A glutamate on a helix of the target, the DNA repair protein RecO from Bacteroidota, is the most distinctive residue at this site, with several side chains of the starting nanobody gathered around it. All structures and binding effects here come from computation, and none has been measured.

Target sequence: MFSHQPGLVLSPIPTLSHRSSSQRSLYHRNMLKTRGIVFRSVKYGETSVIADIFTEEKGLCSFIGGGVRSAKAKMPYNLFQPMTVVELVAYHREGTGTSRLKELRASEIWTAIPFELTRGAVALFMAEVCRKAIHEEEEHRELFDFILEHLRWLDKTPHPIANLHLHFLLSLTGFLGFPPLPPDDNSEQFFDLKEGTFSPVPAPHAFVMEPEQVQQMLFFMDTPLESAHELPINRPQRKTLLGKLLQYYQLHLPGFREVHTPEILEMVM

Starting nanobody: QVQLQESGGGLVQAGGSLRLSCAASGSLSNSNRAGWYRQAPGKQREFVAISFRSIISYAGSVKGRFTISRDNAKNTVYLQMNSLEPEDTAVYYCNVSRQRESYWGQGTQVTVSA

The predicted pose of the binder on its target:
Amino acid sequence: MFSHQPGLVLSPIPTLSHRSSSQRSLYHRNMLKTRGIVFRSVKYGETSVIADIFTEEKGLCSFIGGGVRSAKAKMPYNLFQPMTVVELVAYHREGTGTSRLKELRASEIWTAIPFELTRGAVALFMAEVCRKAIHEEEEHRELFDFILEHLRWLDKTPHPIANLHLHFLLSLTGFLGFPPLPPDDNSEQFFDLKEGTFSPVPAPHAFVMEPEQVQQMLFFMDTPLESAHELPINRPQRKTLLGKLLQYYQLHLPGFREVHTPEILEMVM
Amino acid sequence: QVQLQESGGGLVQAGGSLRLSCAASGSLSNSNRAGWYRQAPGKQREFVAISFRSIISYAGSVKGRFTISRDNAKNTVYLQMNSLEPEDTAVYYCNVSRQRESYWGQGTQVTVSA
């Protein structure tokens, strides 16, 4: 159980700190009010939850929800599920680890993701990728909007969803700093996963995408999210392309480790 | 800016055939995504067929009956529609995309009578 931090030093009487009184205002924030996307939550103590939430206003932050697993919880525990979009109010200070949630409510109401096995599996995959790839602790509204747009489409699309995780992985690379560079004339045969470039011949190493996967990737590069279902690939082809895209991530993101949800996607898709 | 003009629609009996054409005002290449979509009264526009590089894809409801093709020298995209059914009745739209910019034609009516 966390003890309450000494307050913002709200007393008008000056108190000595490590910094001058003028610097106190720079380090002290009363309240954070923002939308957020839950990437991960873990049980903490008997009734509490710690959640990693990607916030619209401050990027990735850690929060504690006290008492949310108790019988008389004021904040619903189900809002801590991965890829839940929430509105939150928290006691927040820059330079501290975990902020205490004051208020939490749903910002989006999913109608399919919690109830359909395949859509739920894709949402969990997106959460695992985001948790392992996104470490930004500053405002990044374009990335927030990108994730939210994908979740909304995942929840509401009338079309088959089997390609959505592939489109998501590829598109996310632009926000992570390693988008595939556009191909040159006659370079569209192979893709070098190390360099992130297309080539007419395979690179002299093992990290190469073959022509079939290159055509599939080029399709997604030129296709909006709403049309991703139009690519006619089967389960083995999706598995192969997914493996290459995850390998691409591992080569370009320090610390990006094994992703476990792809095995679940293969079973249900 | 690319302008698209569909033609070849009309009235046909069930079991018949039609060939739709889509003339583009700009140059087409295989790296441009070209496709056909349709919208029946009271329904949302739906995917029919696309051509992109080596990829050709069809909606399940038309697979085996419709064939998309293109003649890039004439900047024209075609949809050969065989074994037409009353359920194929719709306005058919041509679509061409370039670097995620999307261009649509005005549509051509296809009506399949029983």

Numbering is sequential along each chain, with no antibody scheme applied. That glutamate is the target's Glu230, and the binder meets it with Arg33, Tyr37, Phe47, Ile50 and Ser57. Each variant is built on and compared with the best design so far, which I call the reference.

## Ser54 and Ser57

The first variant changes Ser54 to Asn and Ser57 to Arg, both in CDR2. Ser54 grazes the target's Gln215, while Ser57 hydrogen-bonds to the Glu230 backbone and rests against Pro232.

The binder carrying this pair is predicted to underperform the reference by far, and no reliable pose emerges. Arginine may be too long to keep serine's close backbone bond, though Asn54 could also contribute.

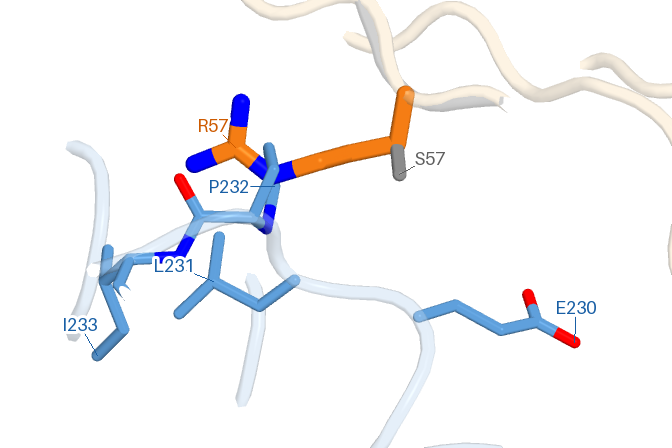
Ser57 to Arg, laid onto the earlier pose near Glu230 and Pro232, with the old side chain gray, the new one orange and target residues blue. Only one of the repeated predictions is pictured each time, with dashes for its possible hydrogen bonds; the text goes by what most predictions agree on, which may be fewer bonds.

## Phe52 and Ile55

Next come Phe52 to Ile and Ile55 to Lys in CDR2. Phe52 lies against the target's Leu218, Phe219 and Asp222, and Ile55 against Gln215, Phe219, Leu231 and Pro232.

The short version: much worse predicted binding. The complex cannot be modelled with confidence. A charge on that largely hydrophobic patch is a plausible cause, but the substitutions cannot be separated.

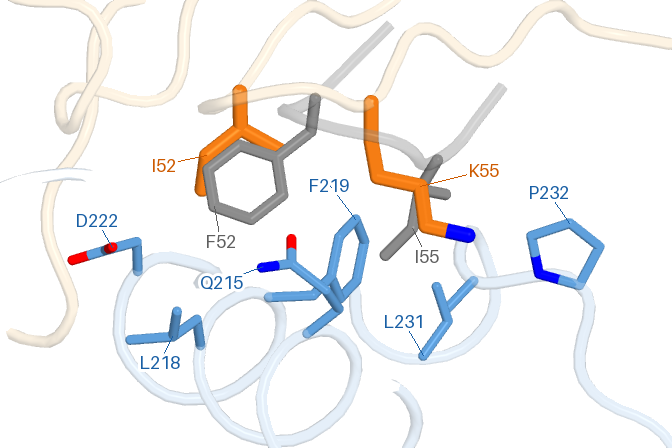
Phe52 to Ile and Ile55 to Lys, with the target's Leu218, Phe219, Leu231 and Pro232.

## Arg33 and Phe52

This variant takes Arg33 to Lys in CDR1 and Phe52 to Met. Arg33 forms a salt bridge with the target's Glu230, and Phe52 covers Leu218, Phe219 and Asp222.

With these two, the binder ends up with better predicted binding and becomes the reference. Lys33 keeps the bridge and adds contact with Phe219. Met52 retains Phe219 and Asp222 but lets go of Leu218, while the binder's Arg53 gains a salt bridge to Asp222. The slimmer side chains may let the charges pair more comfortably, although neither earns the credit alone.

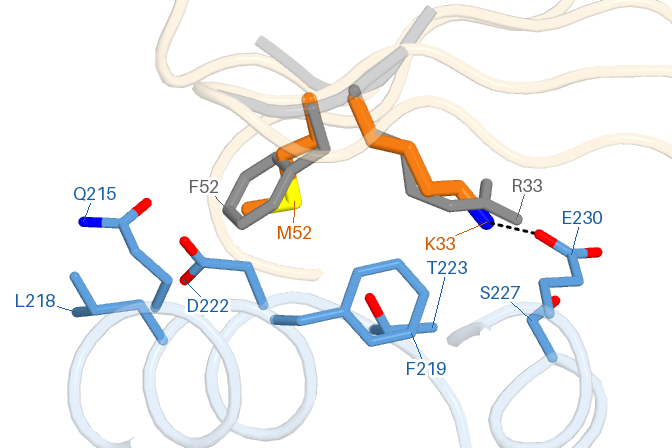
Arg33 to Lys and Phe52 to Met, with the target's Phe219, Asp222 and Glu230.

## Ser54

The only substitution is Ser54 to Thr, at a position in faint contact with the target's Gln215.

This variant's predicted affinity stays about level with the reference, so serine remains. Thr54 hydrogen-bonds to Gln215, but an exposed bond may gain little over bonding to water.

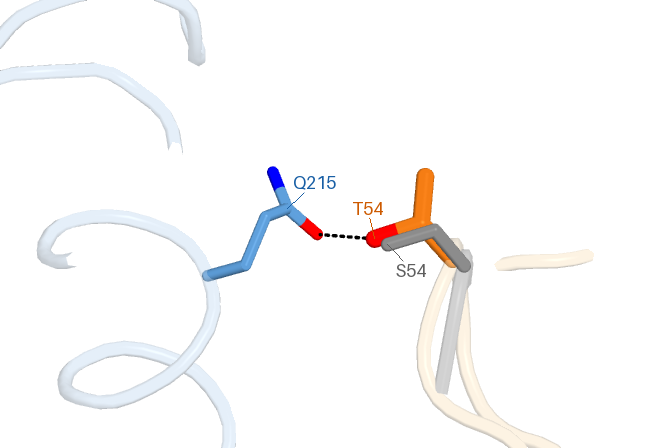
Ser54 to Thr beside the target's Gln215.

## Ala34, Gln99 and Arg100

Here Ala34 goes to Val in CDR1, with Gln99 to Lys and Arg100 to Pro in CDR3. The first two have no lasting target contact. Arg100, which initially hydrogen-bonded to the target's backbone, only brushes Met221 and Asp222 in the current reference.

Taken together, these appear to favor binding in the model, and all are carried forward. Lys99 settles against Asp222 and Thr223, while Val34 and Pro100 make no consistent contact. Lysine suits this acidic neighborhood and proline might stiffen the loop, but their shares are unknown.

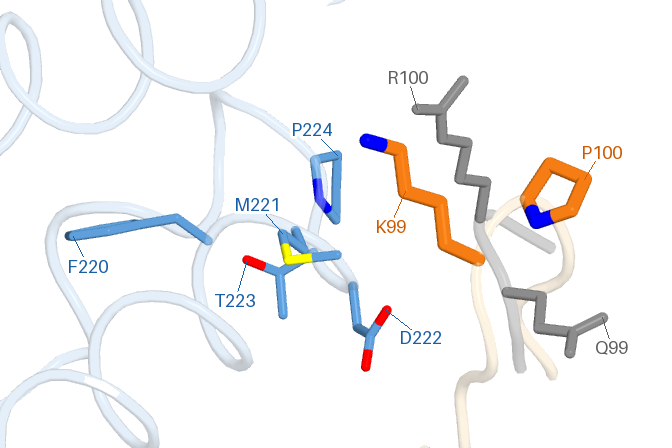
Gln99 to Lys and Arg100 to Pro near the target's Asp222 and Thr223.

## Ile50 and Arg53

The substitutions are Ile50 to Asp and Arg53 to Leu, both in CDR2. Ile50 sits against the target's Glu230. Arg53 forms salt bridges with Glu188 and Asp222 and touches Gln215 and Leu218.

If tested, this pair is expected to come out far behind the reference. No convincing pose is found. Aspartate would bring like charges together at Glu230 and leucine cannot form salt bridges, so either could be responsible.

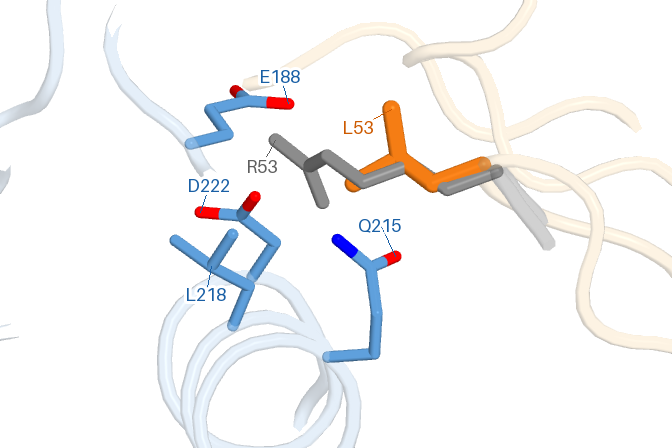
Arg53 to Leu, laid onto the earlier pose near the target's Glu188 and Asp222.

## Ile50, Ser57 and Lys99

This variant combines Ile50 to Lys, Ser57 to Arg and Lys99 to Asn. Ile50 and Ser57 both contact the target's Glu230, with Ser57 also touching Pro232, and Lys99 lies along Asp222 and Thr223.

The resulting binder is predicted to fall well short of the reference, with no dependable pose. Positive charges near Glu230 sound attractive, but the binder's Lys33 already pairs with it, and more long side chains may crowd the spot.

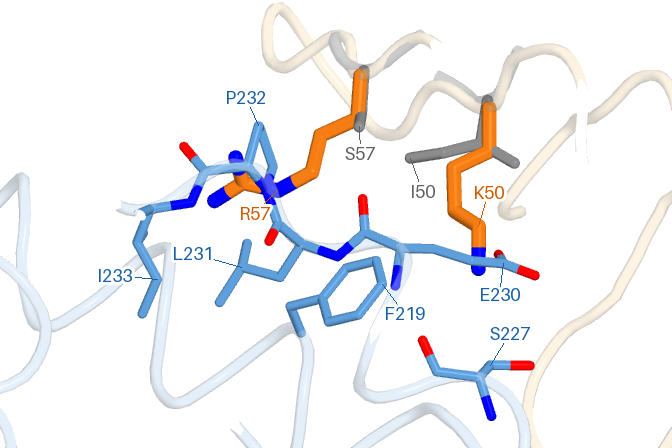
Ile50 to Lys and Ser57 to Arg, laid onto the earlier pose around the target's Glu230 and Pro232.

## Ile55 and Ile56

In CDR2, Ile55 goes to Trp and Ile56 to Ala. Ile55 nestles among the target's Gln215, Phe219, Leu231 and Pro232, whereas Ile56 hardly reaches Pro232.

In brief: binding is predicted to be far weaker, and there is no trustworthy pose. With the earlier lysine, this suggests position 55 needs both hydrophobicity and modest size, although each came with another substitution.

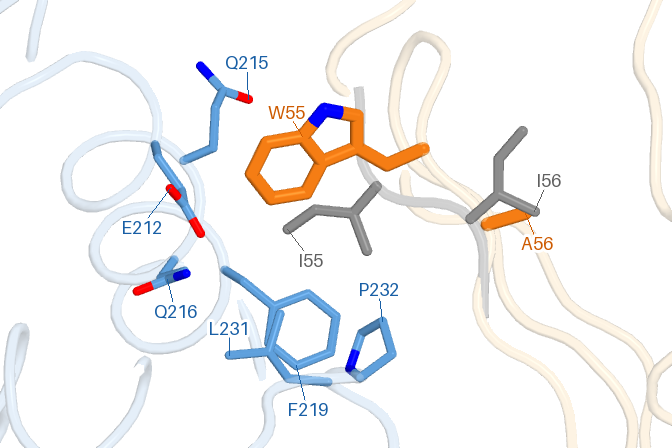
Ile55 to Trp and Ile56 to Ala, laid onto the earlier pose near the target's Phe219, Leu231 and Pro232.

## Ile50 and Met52

Now Ile50 goes to Arg and Met52 to Arg. Ile50 contacts the target's Glu230, and Met52 touches Phe219 and Asp222.

As for this pair, the binder ends up much worse in predicted binding, and its placement is uncertain. Despite the nearby acids, burying bulky charged groups around Phe219 probably costs more than it returns.

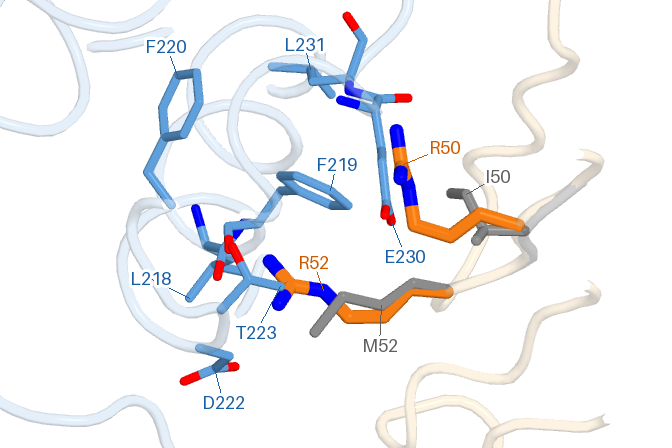
Ile50 to Arg and Met52 to Arg, laid onto the earlier pose near the target's Phe219, Asp222 and Glu230.

## Ser57

Ser57 to Trp comes alone, replacing the side chain that bonds to the target's Glu230 backbone beside Pro232.

The variant's predicted affinity sinks far below the reference, without a credible pose. This time the position is isolated. Together with both Arg57 variants, it suggests a tight spot suited to a small hydrogen-bonding residue.

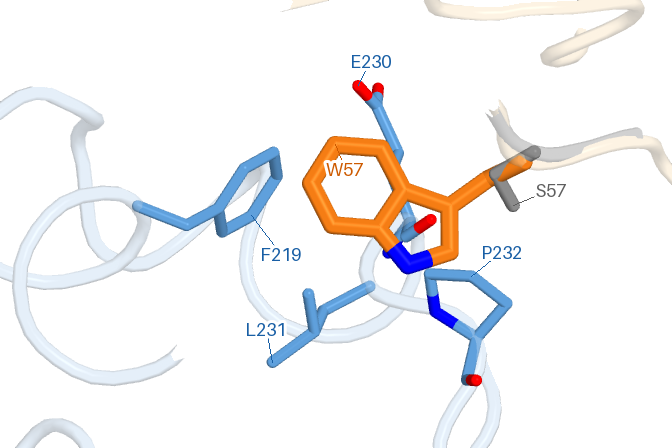
Ser57 to Trp, laid onto the earlier pose beside the target's Glu230 and Pro232.

## Arg53 and Ser54

This variant has Arg53 to Phe and Ser54 to Val. Arg53 bridges to the target's Glu188 and Asp222, and in the current reference Ser54 hydrogen-bonds to Gln215.

Together, these appear to disfavor binding strongly in the model, which yields no reliable complex. Neither new side chain can make those polar contacts. As with Leu53, losing the salt bridges is a likely but unproven contributor.

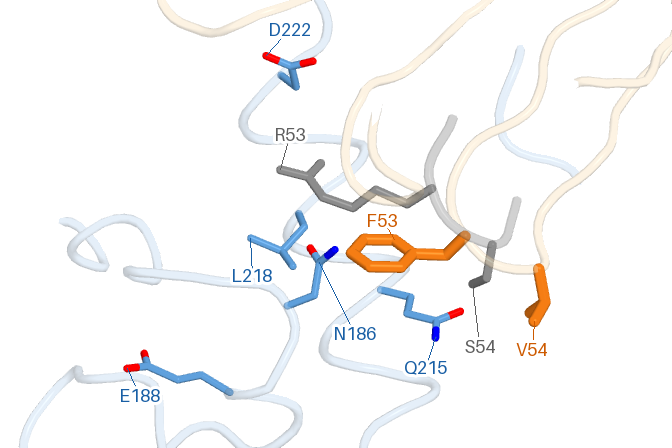
Arg53 to Phe and Ser54 to Val, with the target's Glu188, Gln215 and Asp222.

## Ile50 and Lys99

Ile50 to Asp returns, now with Lys99 to Tyr. Ile50 rests on the target's Glu230, and Lys99 on Asp222 and Thr223.

If tested, this variant is expected to land far behind the reference. Its pose is unresolved. Both substitutions make the binder less positive opposite an acidic surface, which may explain the result, and Tyr99 cannot be judged separately.

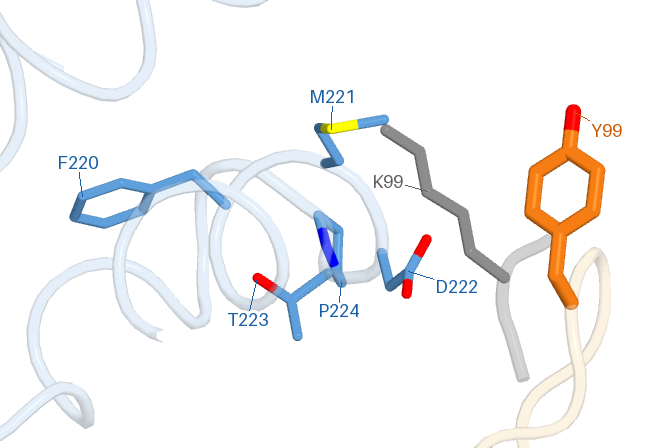
Lys99 to Tyr, laid onto the earlier pose near the target's Asp222 and Thr223.

## Ser31 and Ser54

Ser31 to Asn in CDR1 accompanies Ser54 to Thr. Ser31 has no persistent target contact, while Ser54 hydrogen-bonds to Gln215.

The binder carrying both is predicted to outperform the reference and replaces it. Thr54 keeps the bond, and Asn31 skims the target's Asp185 and Glu188. Elsewhere in the binder, Arg98 gains a salt bridge to Asp222, and Arg53 loses its packing against Glu188. Since Thr54 alone was predicted to be neutral on an earlier reference, the gain may come from Asn31 or the combination, perhaps through Arg98.

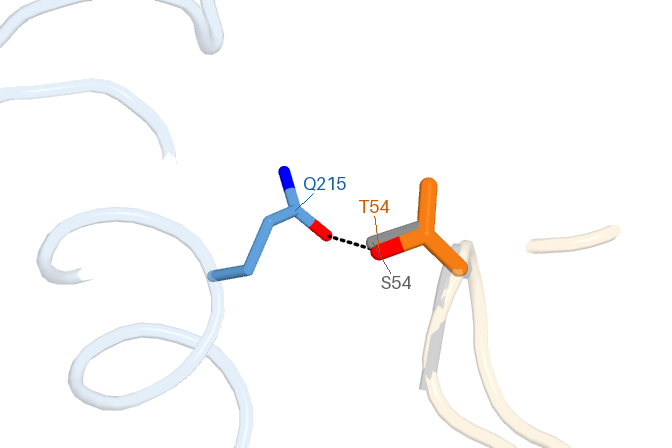
Ser54 to Thr, with the target's Gln215 alongside.

## Leu28

The substitution is Leu28 to Ile, at a CDR1 position with no sustained target contact.

The short version: better predicted binding, so it is kept. Ile28 makes no lasting contact either, and the contacts do not explain the gain.

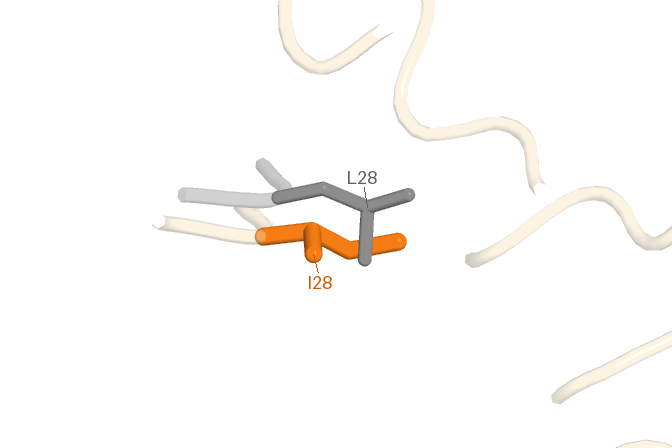
Leu28 to Ile, with no target residue close enough to be drawn.

## The overall best and what the target wants

The Ile28 variant is the overall best, with a confidently modelled interface and far better predicted binding than the start.

Final nanobody: QVQLQESGGGLVQAGGSLRLSCAASGSISNNNKVGWYRQAPGKQREFVAISMRTIISYAGSVKGRFTISRDNAKNTVYLQMNSLEPEDTAVYYCNVSRKPESYWGQGTQVTVSA

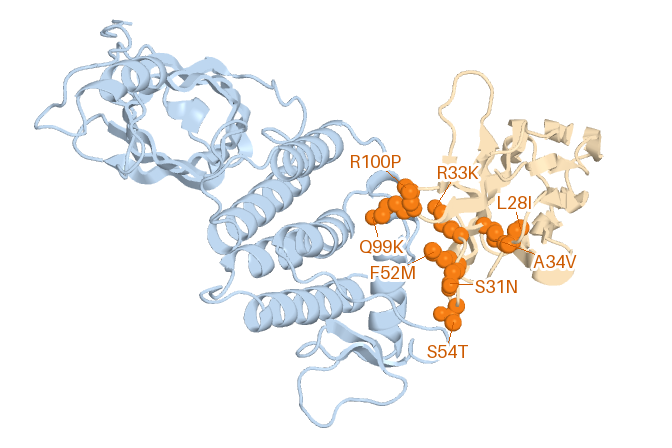
The whole final complex, with the target pale blue, the binder pale orange and side chains that differ from the start as orange spheres.

The predictions favor a hydrophobic center flanked by well-placed positive charges. The binder's Met52 and Ile55 cover the target's Phe219, with Ile55 extending to Leu231 and Pro232. The target's Glu230 takes a salt bridge from Lys33, a hydrogen bond from Tyr37 and packing from Phe47 and Ile50, while its backbone bonds to the small Ser57. Asp222 is met by the binder's Arg53, Arg98 and Lys99, and Arg53 also reaches Glu188. A small hydroxyl side chain at binder position 54 suits Gln215.

The clearest thing to avoid is bulk at binder position 57. On evidence from combined substitutions only, the predictions also argue against charges at 50, 52 or 55, a large aromatic at 55, and a hydrophobic replacement for Arg53.